User: The target is the molybdopterin synthase sulfur carrier subunit.

Target sequence: MKRLTVKWFAAYRDATGVTEESVETAAATTADLFAEMTERHPALGGYRRALVAINNEMKDWAAGIGDGDEVLFFPPVAGG

Starting nanobody, numbered sequentially along the chain: QVQLVEYGGGSVQAGGYLRLSCVASGSSIINYYFGWYRQAPGKERELVASIFSDGSAVYADSVKGRFTISRDNAKNTVYLQMNSLKPEDTAVYYCAAELDYNPDDNYWGQGTQVTVSS

This is the structural model for those sequences.
């Protein structure tokens, strides 16, 4: 088990109702963590175009997560 | 309602630096998050850095440690400081903003060219 911080911005903050939460998880990757968080926050299930960052660096969905990481989920700016 | 205009693009030699500004008008930026995006010829537009309303920032792996995004809400302006520039940073850079609680309230600038020669 690892303890990390998950932060939510933009529409994801609306979906979860919080900006930040402490999470204990056995999830190994960003994808596994996001799936777990979707179970906790079902409204996240409508967002397919998420971006993820670990400790302020954007990562892909196979990236590993570690104890003490700060993980951010956010959408790109819409439109364009 | 909000207009974004990018400034500060230009040509520079590799190893050099530039500072881009994104000046917003029409409304305060305090509740908006911003991203700097770039598009090189023949490539898809990519996110370079984002800054959120609380000042938190995230960076693409290709620019982390070299670029810094910042915001000055009093000046209604977002900046991108680009250090240690490389030829692969050559692109049109776009500023984009979205209201934190309403993604339908989003805006894009027209872009500014950055050219880095070796």
């Amino acid at each position: 088990m690892k303890r990390l911080t998950v932060k939510w911005f933009a529409a994801y903050r609306d979906a979860t109702g919080v900006t930040e939460e402490s999470v204990e998880t056995a999830a190994a990757t960003t994808a596994d963590l996001f799936a777990e968080m979707t179970e906790r926050h079902p409204a996240l299930g409508g967002y397919r175009r998420a971006l993820v960052a670990i400790n302020n660096e954007m990562k892909d969905w196979a990236a590993g997560i570690g104890d003490g990481d700060e993980v951010l989920f956010f959408p790109p700016v819409a439109g364009g | 309602q909000v207009q974004l205009v990018e400034y500060g693009g230009g040509s520079v030699q590799a190893g050099g630096y530039l500072r881009l500004s994104c000046v917003a008008s029409g409304s305060s930026i305090i509740n908006y998050y911003f991203g700097w995006y770039r598009q090189a010829p023949g490539k898809e537009r990519e996110l370079v850095a984002s800054i959120f309303s609380d000042g938190s920032a995230v960076y693409a792996d290709s620019v982390k440690g070299r670029f810094t995004i910042s915001r000055d809400n009093a000046k209604n302006t977002v900046y991108l400081q680009m250090n240690s520039l490389k030829p692969e940073d050559t692109a049109v850079y776009y500023c984009a903003a979205e209201l934190d609680y309403n993604p339908d309230d989003n805006y894009w600038g027209q872009g500014t060219q950055v050219t880095v020669s070796s």

Structures and binding effects here are computed rather than measured, with each outcome reflecting how a predicted interface is rated.

What does S56T do in the binder's CDR2?

Expert: The binder's Ser56 only grazes target Phe9. The mutant outperforms the starting design in silico and becomes the baseline. Thr56 rests against Phe9, and its extra methyl group probably gives the aromatic ring a better nonpolar partner.

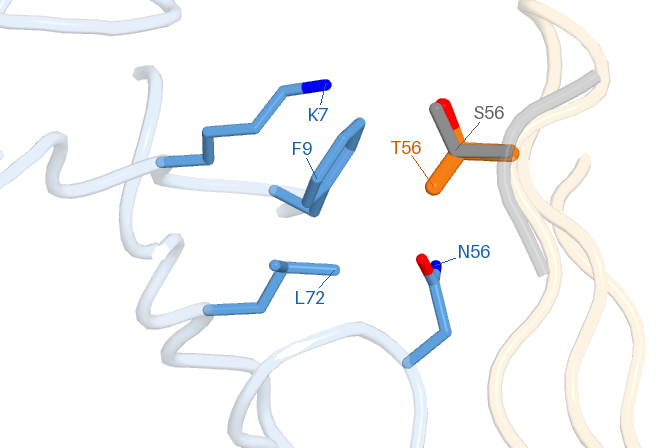
S56T near target Lys7, Phe9, Asn56 and Leu72, with the old side chain gray, the new one orange and target residues blue. Here and below, any dashes link polar atoms that lie close in one sampled model; the text follows the consensus of the predictions, so the two can differ.

User: What about Y101D in CDR3?

Expert: The binder's Tyr101 makes marginal contact with Asp14, on a target helix. In silico, this mutant roughly ties the baseline, so tyrosine stays. Asp101 lies against Asp14 but brings like charges together, which may cancel any benefit of the contact.

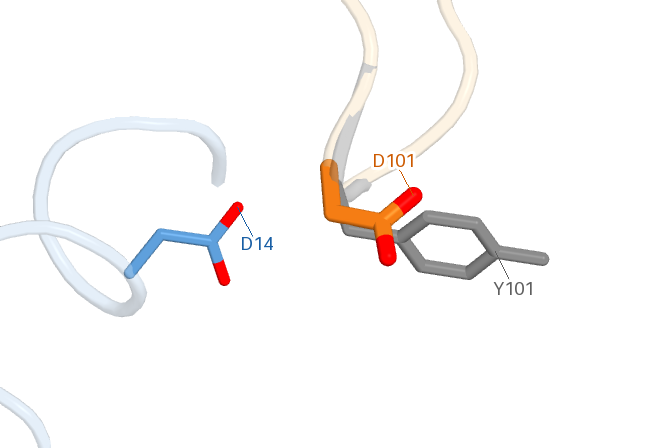
Y101D beside target Asp14.

User: And Y33M in CDR1?

Expert: The binder's Tyr33 touches target Ala10 and Val77 and hydrogen-bonds to the backbone of Pro75 and Pro76. The mutant comes out about level in silico and is not kept. Met33 contacts Pro75 and Val77 without those hydrogen bonds, suggesting that nonpolar contact can stand in for them.

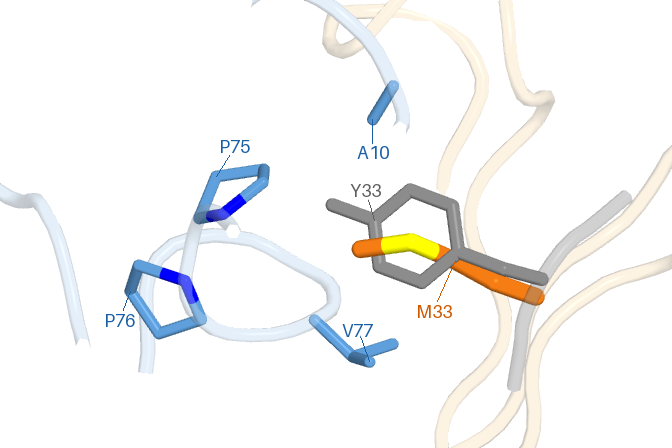
Y33M among target Ala10, Pro75, Pro76 and Val77.

User: How do Y59W and N106H fare together?

Expert: In the binder's CDR2, Tyr59 pairs its backbone with that of target Asn56 and Met58, while Asn106 in CDR3 touches target Ala78. The double mutant outperforms the baseline in silico, and both mutations carry forward.

Trp59 keeps the backbone pairing and adds contact with target Asn56 and Glu57, and His106 still meets Ala78. Binder Lys64 also trades a hydrogen bond to target Asn55 for a salt bridge with Glu57. The broad indole ring may cover this loop better, but neither mutation can be credited alone.

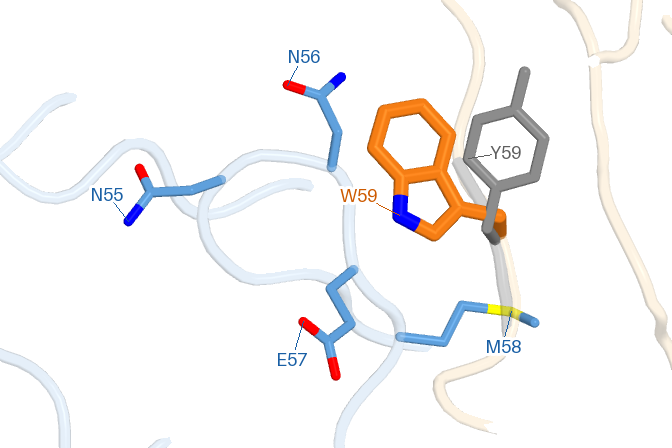
Y59W alongside target Asn55, Asn56, Glu57 and Met58.

User: What happens with Y101R?

Expert: In this baseline, the binder's Tyr101 hydrogen-bonds to target Arg13 and leans on Asp14. The in silico result is essentially unchanged, and the baseline stands. Arg101 forms a salt bridge with Asp14 but also approaches the positive Arg13. With opposite charges side by side on the helix, either charge on the binder probably meets some repulsion.

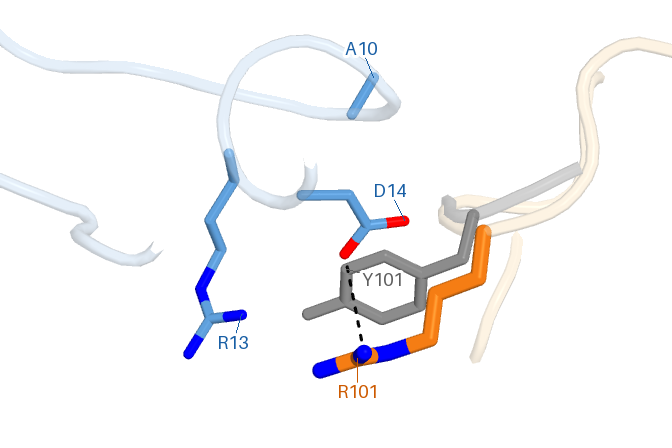
Y101R near target Ala10, Arg13 and Asp14.

User: What does F52Y do in CDR2?

Expert: The binder's Phe52 sits against Phe9 and Phe74 on the target's strands. This mutant underperforms in silico by a wide margin and is dropped. Tyr52 still reaches both rings, but binder Tyr33 loses its hydrogen bonds to the target backbone, and binder Leu47 loses contact with Phe74. The added hydroxyl may be poorly accommodated in this greasy patch, disturbing its neighbors.

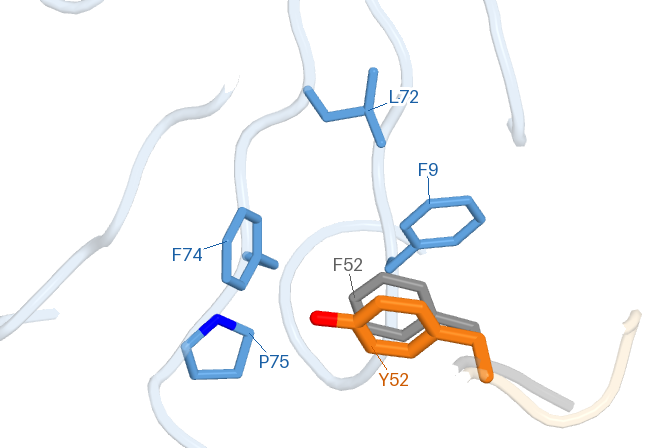
F52Y with target Phe9, Leu72, Phe74 and Pro75.

User: And Y33F?

Expert: The binder's Tyr33 still contacts target Ala10 and Val77, with hydrogen bonds to the backbone of Pro75 and Pro76. In silico, the mutant outperforms the baseline and replaces it. Phe33 gives up those bonds and nestles against Ala10, Pro75 and Val77, while binder Tyr37 and Trp108 pick up contacts with target Gly80 and Ala78, respectively. A few other contacts lapse. Burying a hydroxyl means stripping away its water, and the hydrogen bonds here may not repay that cost.

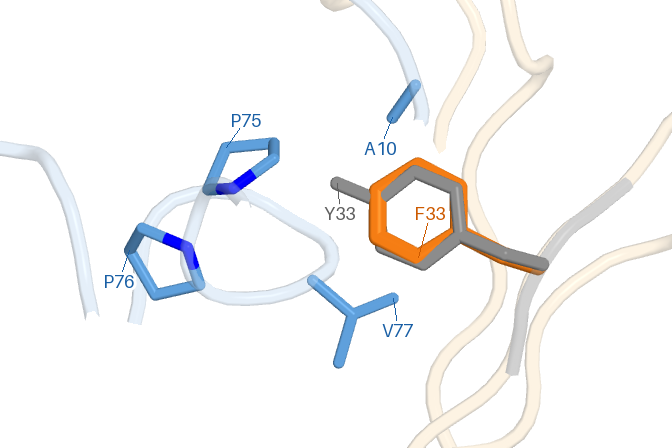
Y33F among target Ala10, Pro75, Pro76 and Val77.

User: What about F33W combined with E98Y?

Expert: The binder's Phe33 lies on target Ala10, Pro75 and Val77, and Glu98 in CDR3 hydrogen-bonds to the backbone of target Ala78. The pair underperforms heavily in silico, so neither is kept. Trp33 retains the old contacts and reaches target Phe74, while Tyr98 touches Val77 but loses the hydrogen bond. That loss, or crowding by two larger rings, could be responsible; this mutant cannot separate them.

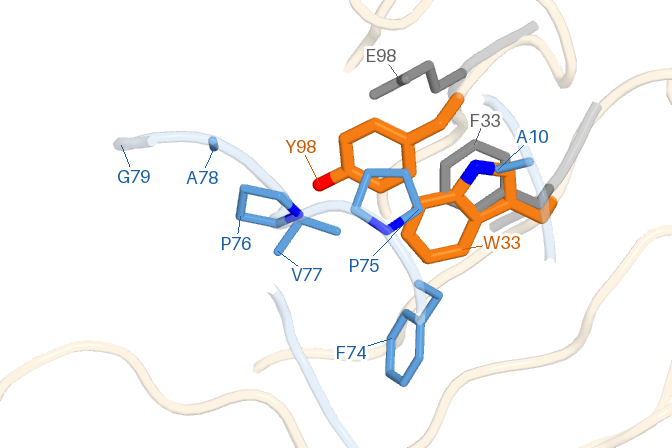
F33W and E98Y near target Ala10 and the stretch from Phe74 to Gly79.

User: How does H106L fare?

Expert: The binder's His106 rests on Ala78 in the target's C-terminal tail. The mutant greatly underperforms the baseline in silico, and histidine stays. Leu106 touches both Val77 and Ala78, but binder Tyr37 and Trp108 lose contact with the target's terminal Gly80. Leucine may alter how the tail lies across the framework, gaining a local contact at the expense of the tip.

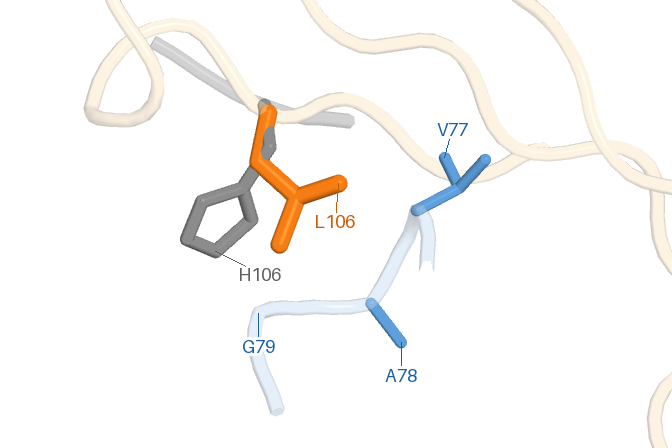
H106L beside target Val77, Ala78 and Gly79.

User: What do S50P and F52S do together in CDR2?

Expert: The binder's Ser50 just brushes target Val77, while Phe52 meets target Phe9 and Phe74. In silico, the mutant underperforms severely and is set aside. The prediction gives no reliable placement for the binder, so there are no new contacts to interpret. Proline could distort the local backbone, and serine removes a large aromatic surface; either or both might matter.

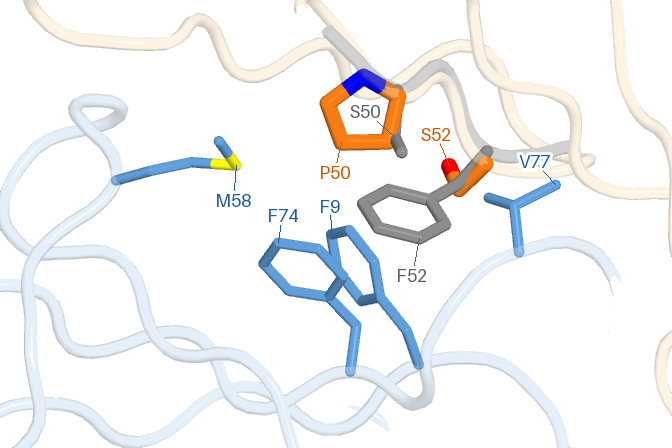
F52S and S50P with target Phe9, Met58, Phe74 and Val77.

User: And F52I alone?

Expert: The binder's Phe52 spans target Phe9 and Phe74. With isoleucine there, the design underperforms by a large margin in silico, so phenylalanine remains. Ile52 keeps Phe9 but misses Phe74, and binder Thr56 loses its contact with Phe9. Hydrophobicity alone seems insufficient. Taken with F52Y, this suggests the site prefers a flat ring with no polar tip.

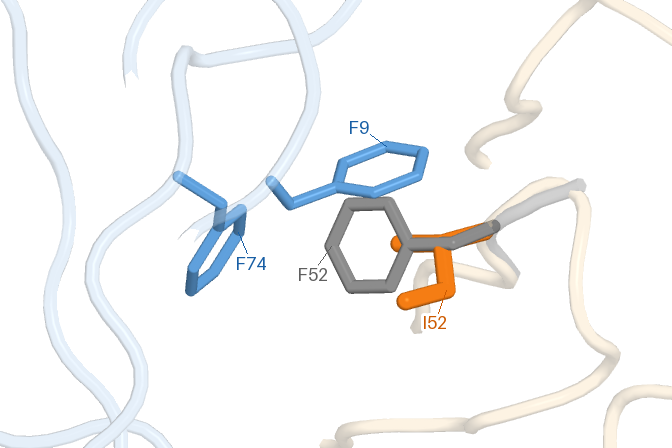
F52I next to target Phe9 and Phe74.

User: What happens with F33S?

Expert: The binder's Phe33 covers target Ala10, Pro75 and Val77. The mutant underperforms in silico and is not carried forward. Ser33 scarcely reaches Ala10 and Val77, and binder Tyr37 no longer rests against Val77. A small polar side chain probably leaves this nonpolar patch underfilled.

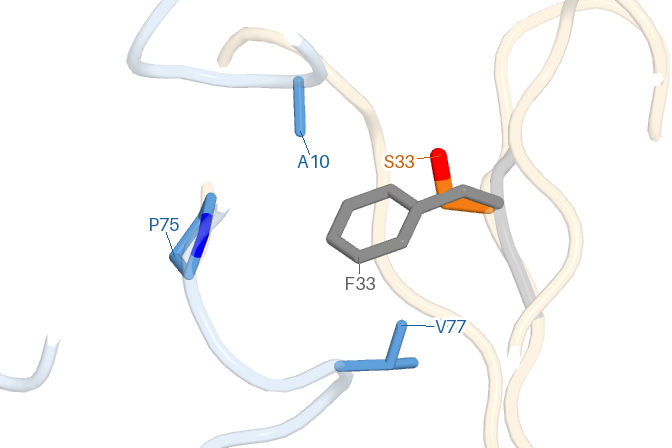
F33S near target Ala10, Pro75 and Val77.

User: How about W59Q with Y101T?

Expert: The binder's Trp59 pairs with the backbone of target Asn56 and Met58 and lies against Asn56 and Glu57. Binder Tyr101 engages target Arg13 and Asp14. Together the mutations underperform in silico, leaving the baseline in place.

Gln59 keeps only the backbone pairing, Thr101 hardly reaches Asp14, and binder Asp100 loses a backbone hydrogen bond to target Ala11. Since position 101 tolerates other substitutions, losing the indole is a plausible cause, though it is not isolated here.

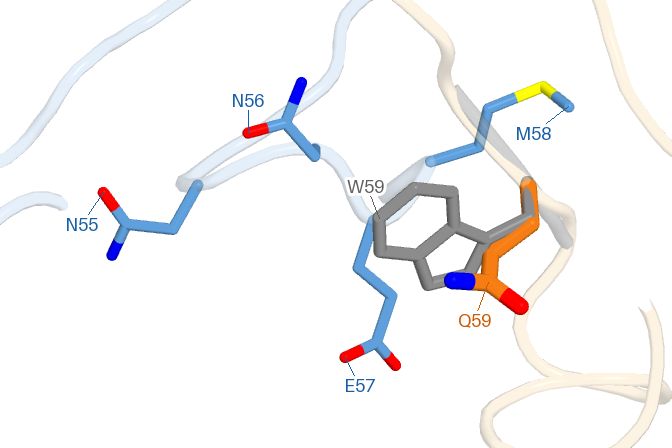
W59Q alongside target Asn55, Asn56, Glu57 and Met58.

User: What do T56V and A97Y do?

Expert: The binder's Thr56 contacts target Phe9, and Ala97 in CDR3 only skims target Val77 and Ala78. This combination underperforms sharply in silico and is discarded. Val56 still meets Phe9, and Tyr97 remains at the fringe of the tail, but the binder shifts on the target. Its Phe33 leaves target Pro75, and its Glu98 loses the hydrogen bond to Ala78. The bulky tyrosine may force the rearrangement, although a contribution from valine cannot be excluded.

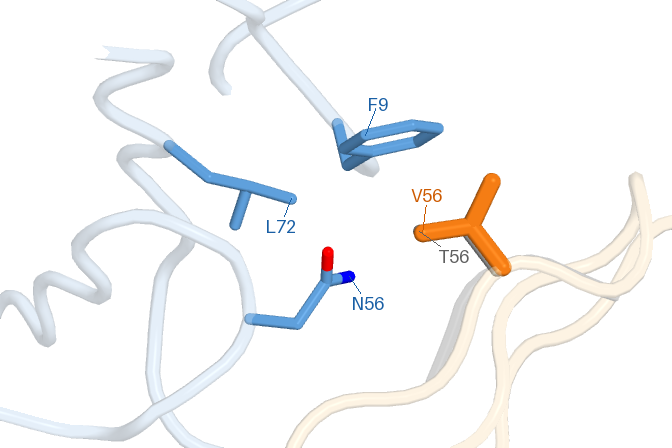
T56V near target Phe9, Asn56 and Leu72.

User: And A96F in CDR3?

Expert: The binder's Ala96 sits against target Val77. In silico, the mutant strongly underperforms, so alanine stays. Phe96 also touches Val77, but binder Tyr37 loses both its hydrogen bond to that residue's backbone and its contact with target Gly80. Binder Phe33 also parts from target Pro75. The ring likely takes up room that the tail needs.

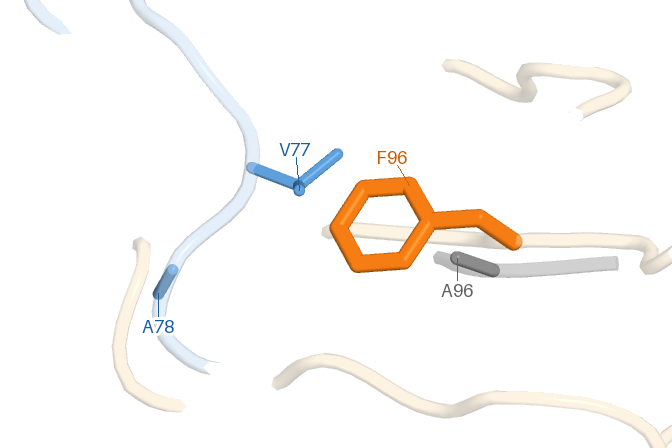
A96F beside target Val77 and Ala78.

User: What does E98F do by itself?

Expert: The binder's Glu98 hydrogen-bonds to the backbone of target Ala78. The mutant underperforms the baseline by a wide margin in silico and is dropped. Phe98 touches target Val77 but cannot make that bond, and binder Phe33, Tyr37 and His106 each lose a contact along the tail. Glutamate probably helps hold the tail in position in a way a bulky ring cannot, which also fits the double mutant containing E98Y.

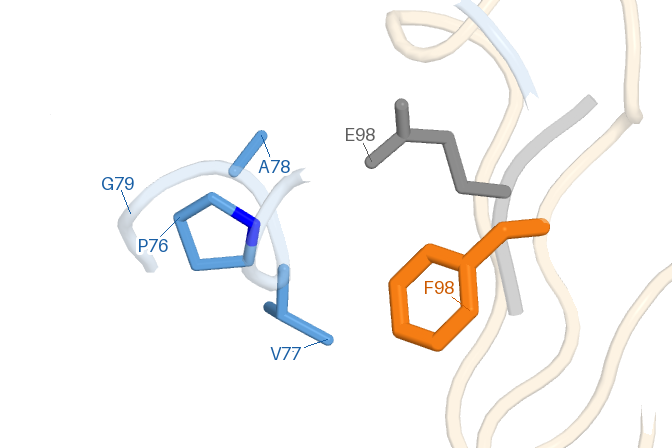
E98F with target Pro76, Val77, Ala78 and Gly79.

User: How does V58S fare in CDR2?

Expert: The binder's Val58 is tucked among target Ala53, Asn56, Met58 and Phe74. The serine mutant greatly underperforms in silico, and valine is retained. Ser58 keeps only Met58, and farther away binder Asp100 loses its backbone bond to target Ala11. Valine's branched, nonpolar side chain appears to fill a hollow that serine leaves partly empty.

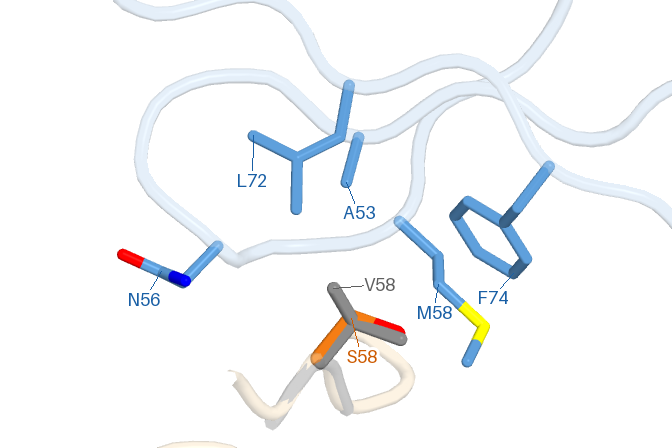
V58S among target Ala53, Asn56, Met58, Leu72 and Phe74.

User: What about T56S?

Expert: The binder's Thr56 rests on target Phe9. Restoring the original serine underperforms in silico, so threonine stays. In this setting Ser56 does contact Phe9, as does binder Asp54, while binder Tyr37 no longer lies against target Val77. The result agrees with S56T in favoring the methyl group, but the local contacts do not clearly explain why.

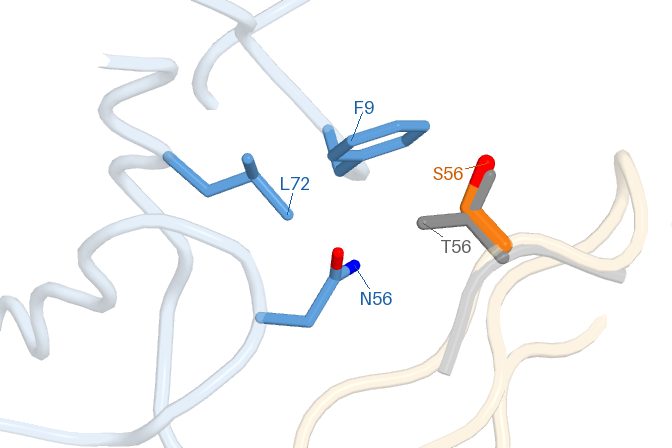
T56S near target Phe9, Asn56 and Leu72.

User: Which design is best overall?

Expert: The design carrying Y33F, S56T, Y59W and N106H. It far outperforms the starting nanobody in silico, and its interface is predicted with confidence.

Its sequence: QVQLVEYGGGSVQAGGYLRLSCVASGSSIINYFFGWYRQAPGKERELVASIFSDGTAVWADSVKGRFTISRDNAKNTVYLQMNSLKPEDTAVYYCAAELDYNPDDHYWGQGTQVTVSS

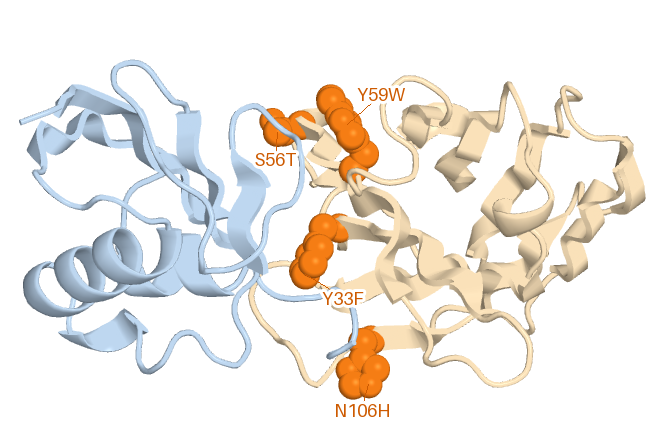
The whole final complex, with the target pale blue, the binder pale orange and side chains that differ from the start as orange spheres.

User: What does this target want from a binder?

Expert: The predictions favor a closely fitted nonpolar center. Binder Phe52 supplies a plain aromatic ring for target Phe9 and Phe74, with Thr56 flanking Phe9. Binder Val58 fills the space by target Ala53, Met58 and Phe74, and binder Phe33 covers target Ala10, Pro75 and Val77. At the edge, binder Trp59 pairs with and covers the target loop from Asn56 to Met58, although its benefit is seen only together with His106.

They also favor holding the target's tail, Val77 to Gly80, without crowding it. On the binder, that means hydrogen bonds from Tyr37 and Glu98, a small residue at 96, and His106 and Trp108 alongside. Position 101 is more tolerant, with no predicted gain from either charge.

The changes to avoid in the binder, according to the predictions, are a hydroxyl or the loss of the ring at 52, serine at 33, 56 or 58, aromatic bulk at 96 or 98, and leucine at 106.